Side-chain swaps in a minibinder for a pentapeptide repeat protein

The target is a pentapeptide repeat-containing protein from Cyanophyceae.

Target sequence: MKLSKIIAPLTLFAALLFTGAARAENPDHVVRLLRTNQCQGCDLAGADLAEEHFIGADLREADLTGANLSYSNLEGADLTGADLTGANLTGAMVTNATLENARLIQVDFTAAKLYDVNVAGAIMEQLILTDAEVVETPIGIGGDAEQFDPSQFE

Starting binder: DDDDDDDDDDDEARFSKFISGLTSFATRRRARGKPAAETKKFVERLAKEEGYDIDGPHKEHFERVFELA

A model of the two together, with the target as the first chain:
């Protein structure tokens, strides 16, 4: 139907080669993620996922480069092997997530909550952890994170 | 009832998304040897925050998540 007219791999391909602004997500993958929490290997580059709920989502091997995940809830999400290079996780709830073998290059974790996050094997470079709450997460920083106390929340 | 509301599909999809995530979460924590009681506490809090009653219409789905923890 109209999908063959929208197959513009040349435009996406050209953007990847020439402009550096070629972080166009796959819209079907964004819909799949938003409806099912199941998006292993998805192309979510540059996607606007702010304030969305992704509790326990399967994002293994996903391309989240440059994605906006600010104020999202990623608690318990599986981001094993995901590429988060340049992603914005300002204010995100990352508690109990798995970032095993993920690429965390130039990631903005400002004010994020990182309790008991598995970062084994992750590539961590140029992280922003201003005001992040980092507990039991060996992310390689000395952050000023405020201690989160789940018992007090009850 | 032949109500012309399409919200049943949206509610089911929203819950299906949520419970799929919790199932994966609990399964991963068990595989890593995390304490089941701790995982159940997280599941209960997350359900409450998402507006679900663990003793409500979806009780059986939450019970399966607790069994996986």
């Amino acid at each position: 139907m109209k999908l063959s007219k929208i197959i513009a791999p040349l435009t996406l391909f050209a953007a990847l080669l020439f402009t550096g602004a070629a972080r166009a997500e796959n819209p079907d993958h964004v819909v799949r993620l938003l409806r099912t929490n199941q998006c292993q290997g998805c192309d979510l580059a540059g996607a606007d996922l702010a304030e969305e709920h992704f509790i326990g989502a399967d994002l293994r091997e996903a391309d989240l480069t440059g994605a906006n995940l600010s104020y999202s809830n990623l608690e318990g999400a599986d981001l094993t092997g995901a590429d988060l290079t340049g992603a914005n996780l300002t204010g995100a709830m990352v508690t109990n997530a798995t970032l095993e073998n993920a690429r965390l290059i130039q990631v903005d974790f400002t004010a994020a909550k990182l309790y008991d996050v598995n970062v084994a094997g992750a590539i961590m470079e140029q992280l922003i952890l201003t005001d992040a709450e980092v507990v039991e997460t060996p992310i390689g920083i000395g952050g000023d994170a405020e201690q989160f106390d789940p018992s007090q929340f009850e | 009832d032949d109500d012309d509301d399409d919200d049943d599909d949206d509610d089911e999809a929203r819950f299906s998304k949520f419970i799929s995530g919790l199932t994966s979460f609990a399964t991963r924590r068990r595989a890593r040897g995390k304490p089941a009681a701790e995982t159940k506490k997280f599941v209960e809090r997350l359900a409450k925050e998402e507006g679900y009653d663990i003793d409500g219409p979806h009780k059986e789905h939450f019970e399966r998540v607790f069994e996986l923890a």

All structures here are computed, so every effect on binding is a prediction rather than a measurement.

Q: Does swapping binder phenylalanine 42 to valine strengthen predicted binding over the starting design?

A: Yes, greatly. In the second helix, Phe42 rests against target Asn96, whereas valine only grazes Asn96 and Glu75. The contacts alone don't explain the gain, though the ring may crowd this polar patch. This variant becomes the parent sequence for further swaps.

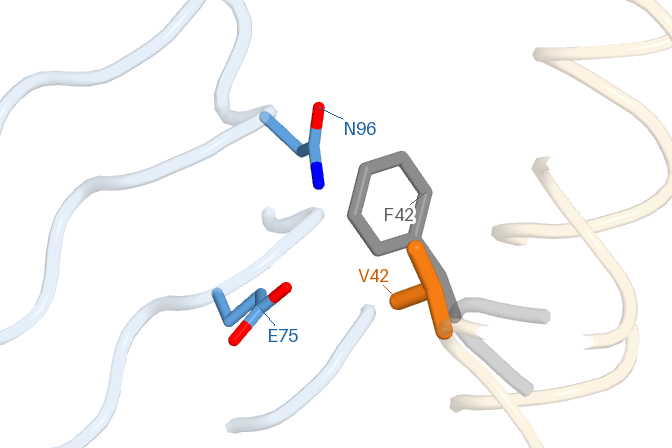
Phenylalanine 42 to valine near target Glu75 and Asn96, with the old side chain gray, the new one orange and target residues blue. The close-ups each come from a single predicted structure, whose polar contacts are dashed; the discussion ignores those that don't recur across predictions.

Q: Is predicted binding impaired by serine 20 to asparagine together with serine 24 to asparagine?

A: Not at all; it is enhanced. In the first helix, position 20 trades a hydrogen bond with target Gln38 for one with the Thr36 backbone. Position 24, previously just brushing the target, now hydrogen-bonds to Gln38 and the Gly56 backbone. Binder Arg28 also gains contact with target Thr98. The longer amides probably reach more partners, though neither can be credited alone. Both are kept.

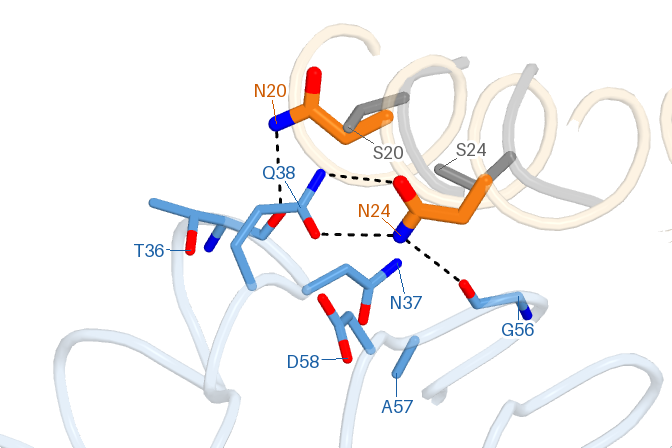
Serines 20 and 24 to asparagine, near target Thr36, Gln38 and Gly56.

Q: Which better describes the aspartate 11 to glutamate variant: a stronger binder than the parent sequence, or a weaker one?

A: Neither; it is predicted to bind about equally. Both acids at this first-helix position lack steady target contact. Asp11 stays.

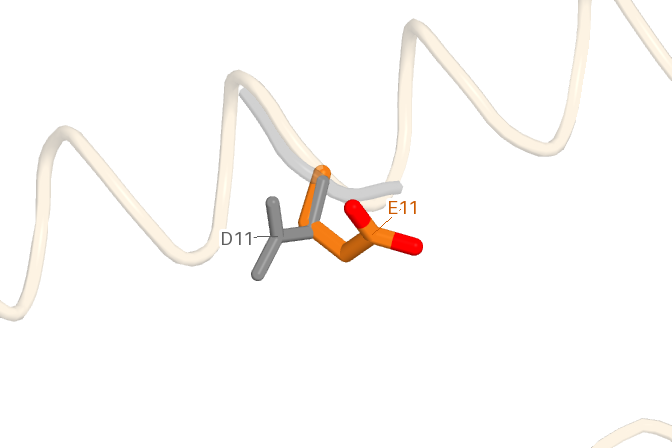
Aspartate 11 to glutamate, with no target residue close enough to show.

Q: Does arginine 29 to tyrosine make this a weaker binder?

A: Yes, much weaker in the prediction. Arg29, in the first helix, has no lasting contact in the parent sequence, while tyrosine lies against target Asn96 and hydrogen-bonds to it. Despite added contacts elsewhere, binder Phe25 loses its packing on Asn96, and binder Arg32 its salt bridge to target Glu100. The ring may displace its neighbors. Arg29 stays.

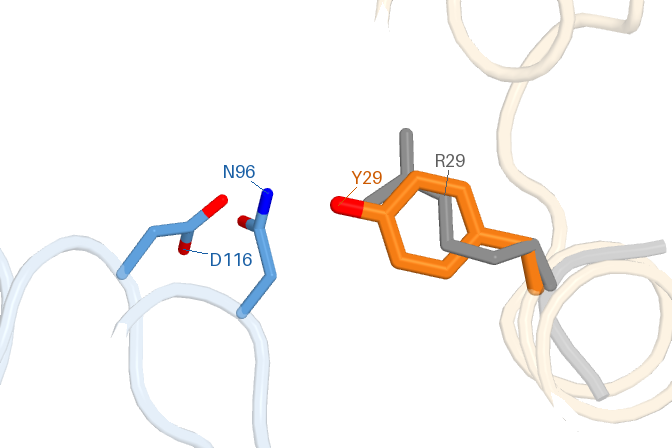
Arginine 29 to tyrosine, near target Asn96 and Asp116.

Q: Does aspartate 9 to glutamate help or hurt?

A: Neither, as modeled. This first-helix position makes no steady target contact before or after, and the charge is unchanged. Asp9 stays.

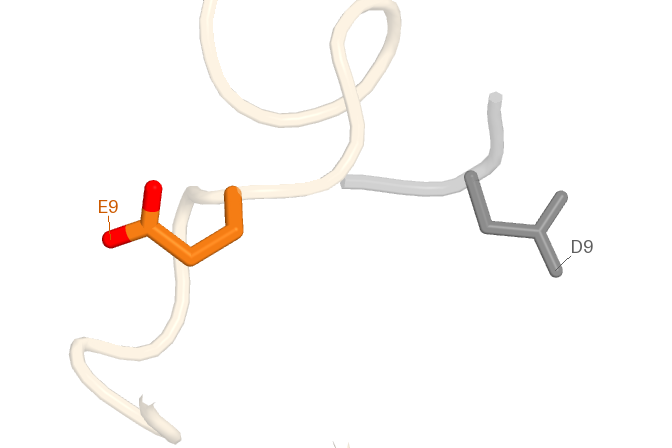
Aspartate 9 to glutamate, with the old binder overlaid on the new pose and no target residue nearby.

Q: Would a variant with lysine 17 to serine and glycine 21 to tyrosine bind more weakly than the parent sequence, or more strongly?

A: Far more weakly, the prediction suggests, and no reliable bound arrangement emerges. In the parent's first helix, Lys17 lies along target residues 34 to 37 and hydrogen-bonds to the Leu34 and His53 backbones. Gly21 skims target Asn37, Ile55, Gly56 and Ala57. Serine probably lacks the reach and tyrosine the room, but their effects cannot be separated. Both are dropped.

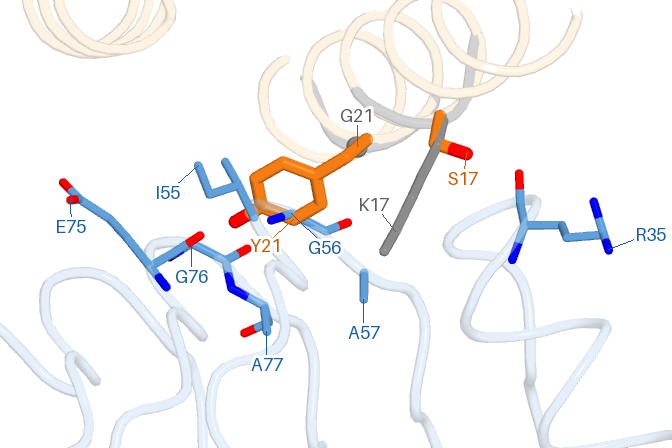
Lysine 17 to serine and glycine 21 to tyrosine, overlaid on the parent's pose near target Arg35, Ile55 and Gly56.

Q: Does arginine 32 to leucine, with leucine 46 to alanine, bring about stronger binding?

A: No, predicted binding weakens sharply. In the first helix, Leu32 cannot replace the salt bridge to target Glu100. In the second, Ala46 still touches target Ile55 but loses leucine's contact with Glu75. Either loss could matter, and new contacts by binder Lys17 and Glu50 do not compensate. Neither swap is kept.

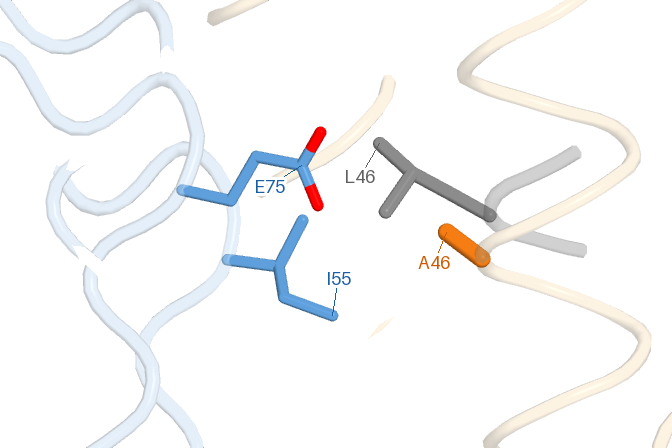
Leucine 46 to alanine, near target Ile55 and Glu75.

Q: Is binding impaired by lysine 17 to tyrosine plus asparagine 24 to phenylalanine?

A: Yes, severely in the prediction, which cannot place the binder with confidence. Tyrosine lacks the flexible, charged arm that Lys17 extends to the target backbone, and phenylalanine cannot make Asn24's hydrogen bonds to target Gln38 and Gly56. Either swap, or both, may be responsible. The parent sequence stands.

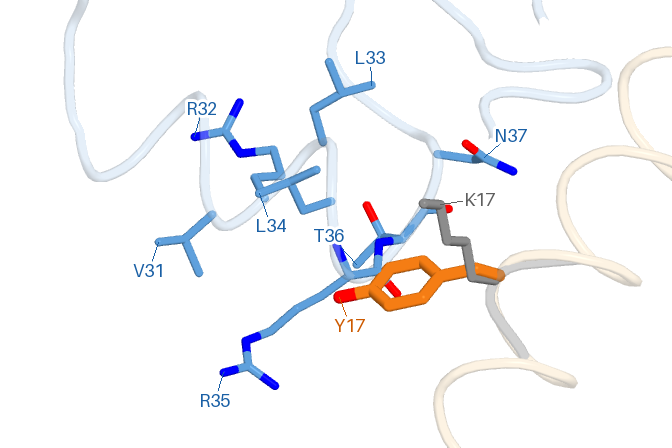
Lysine 17 to tyrosine, overlaid on the parent's pose near target Leu34, Arg35, Thr36 and Asn37.

Q: Which better describes the asparagine 20 to histidine variant: stronger than the parent sequence, or weaker?

A: Much weaker, as computed. Histidine leans on target Gln38 but gives up the hydrogen bond to the Thr36 backbone. Its ring probably cannot match the amide's geometry. Asn20 stays.

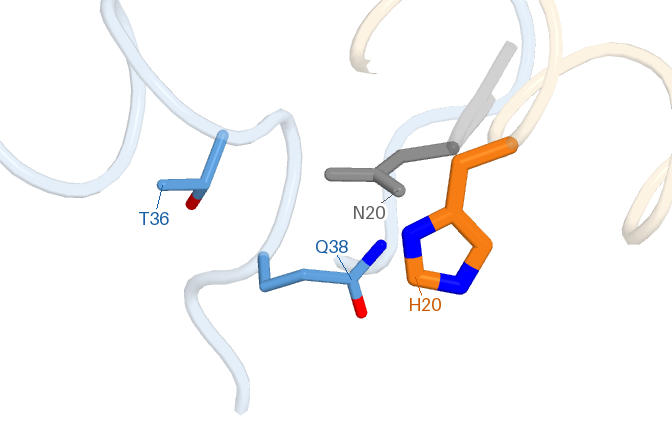
Asparagine 20 to histidine, near target Thr36 and Gln38.

Q: Does asparagine 24 to arginine make this a weaker binder?

A: Yes, the predicted drop is large. Arginine forms salt bridges with target Asp58 and Asp78, but approaches the like-charged target Arg60 and abandons the hydrogen bonds to Gln38 and Gly56. Binder Asn20 also loses its bond to target Thr36. The short amide network seems worth more than the new charge pairs. Asn24 stays.

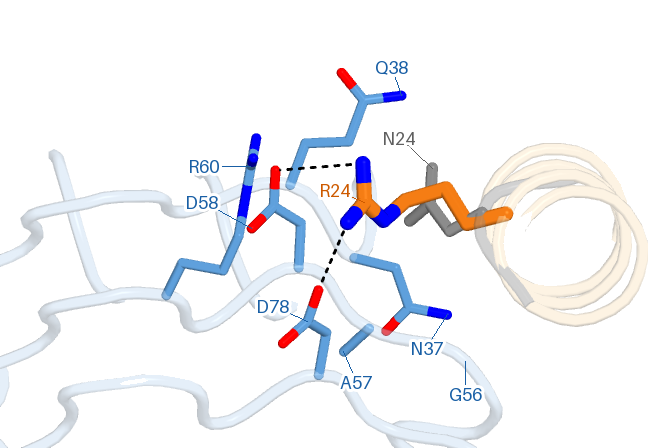
Asparagine 24 to arginine, near target Gln38, Gly56, Asp58, Arg60 and Asp78.

Q: Does glycine 21 to lysine help or hurt?

A: It hurts predicted binding badly, leaving no dependable docked structure. Glycine lets the first helix lie close to target residues 55 to 57, where a long side chain probably cannot fit. That would also suit the earlier tyrosine result. Gly21 stays.

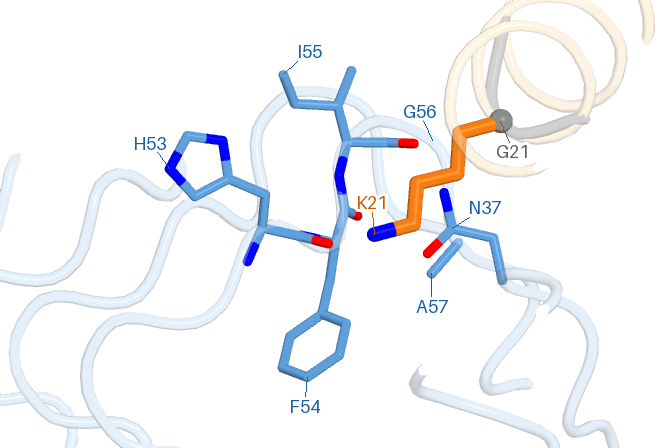
Glycine 21 to lysine, overlaid on the parent's pose near target Asn37, Ile55, Gly56 and Ala57.

Q: Would the arginine 45 to tyrosine variant bind more weakly or more strongly?

A: Much more weakly, by prediction. From the second helix, Arg45 forms a salt bridge with target Glu75. Neutral tyrosine hardly reaches that acid, so the lost charge pair is the likely cause. Arg45 stays.

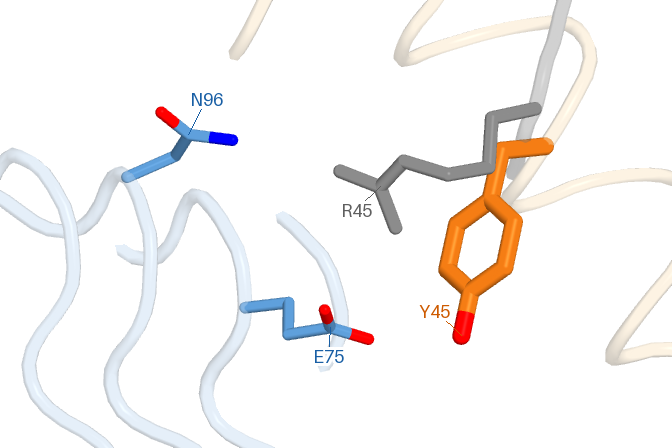
Arginine 45 to tyrosine, near target Glu75 and Asn96.

Q: Does arginine 45 to aspartate bring about stronger binding?

A: No, modeled binding falls steeply. Aspartate makes no steady contact and has the same charge as target Glu75. Both replacements remove the salt bridge, which suggests that a positive charge matters here. Arg45 is retained.

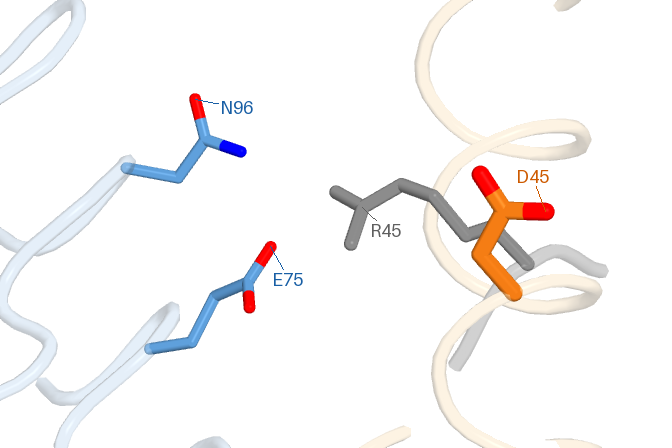
Arginine 45 to aspartate, near target Glu75 and Asn96.

Q: Is predicted binding impaired by phenylalanine 18 to leucine?

A: No, it improves. Both first-helix side chains pack against target Ile55, and with leucine, binder Glu50 also settles against target His53. The smaller hydrophobic group may allow a closer fit, though the contacts change little. Leu18 joins the parent sequence.

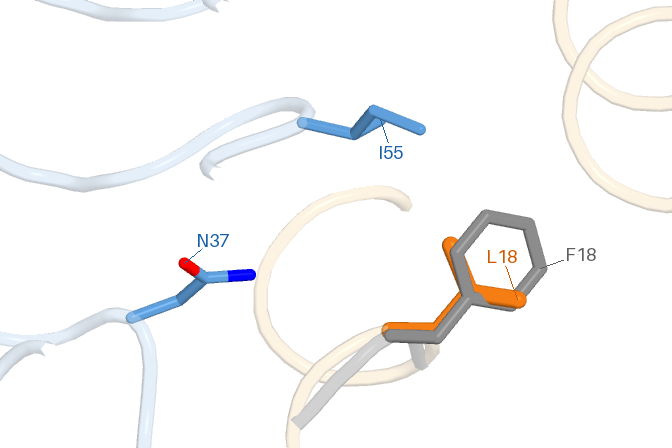
Phenylalanine 18 to leucine, near target Asn37 and Ile55.

Q: Which better describes the glutamate 50 to proline variant: stronger or weaker?

A: Weaker, in the prediction. Glu50, in the second helix, hydrogen-bonds to target His53 and touches both His53 and Ile55. Proline keeps none of these contacts and may also distort the helix. Glu50 stays.

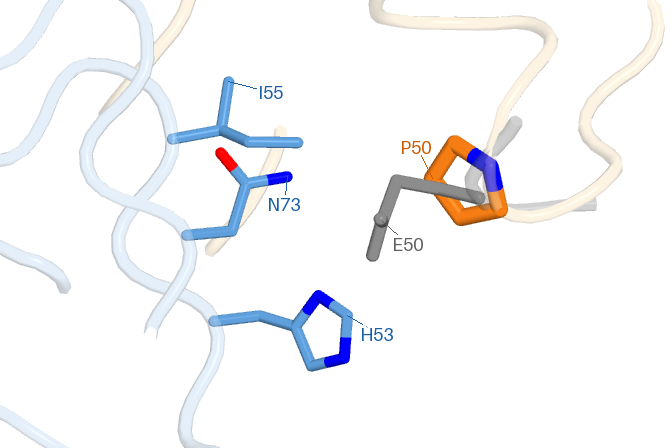
Glutamate 50 to proline, near target His53, Ile55 and Asn73.

Q: Does arginine 32 to glutamate, with glutamate 50 to glycine, make this a weaker binder?

A: No, predicted binding is about unchanged. Glu32 loses the salt bridge to target Glu100 and only brushes Thr98 and Asn118, while Gly50 has no steady contact. Unless the swaps offset each other, those contacts are dispensable. That points toward backbone strain for proline 50, and toward Ala46 in the earlier pair with Leu32, though neither is proven. Neither swap is kept.

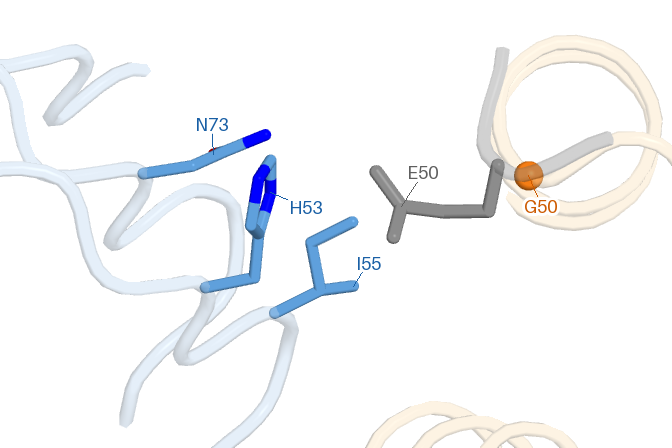
Glutamate 50 to glycine, near target His53, Ile55 and Asn73.

The best design overall carries Leu18, Asn20, Asn24 and Val42. It is predicted to bind far better than the starting design, with a confidently modeled interface.

Final binder: DDDDDDDDDDDEARFSKLINGLTNFATRRRARGKPAAETKKVVERLAKEEGYDIDGPHKEHFERVFELA

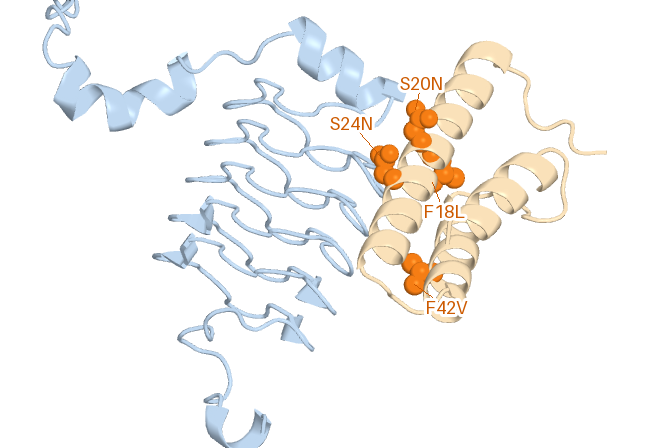
The final complex, with the target pale blue, the binder pale orange and side chains that differ from the start as orange spheres.

The predictions favor a close-fitting first helix, with Lys17 reaching the target's Leu34 and His53 backbones, no side chain at 21, and asparagines at 20 and 24 bonding to target Thr36, Gln38 and Gly56. Binder Phe25 and Arg28 cover target Gly76 and Asn96, though neither is varied here. Leucines at 18 and 46 suit target Ile55. In the second helix, the predictions favor a compact valine at 42 and a positive Arg45 opposite target Glu75.

Positions 9 and 11 accept either acid, and the contacts at 32 and 50 appear less essential. The models argue against bulk at 21, rings at 20, 29 and 42, arginine at 24, loss of the positive charge at 45, and proline at 50.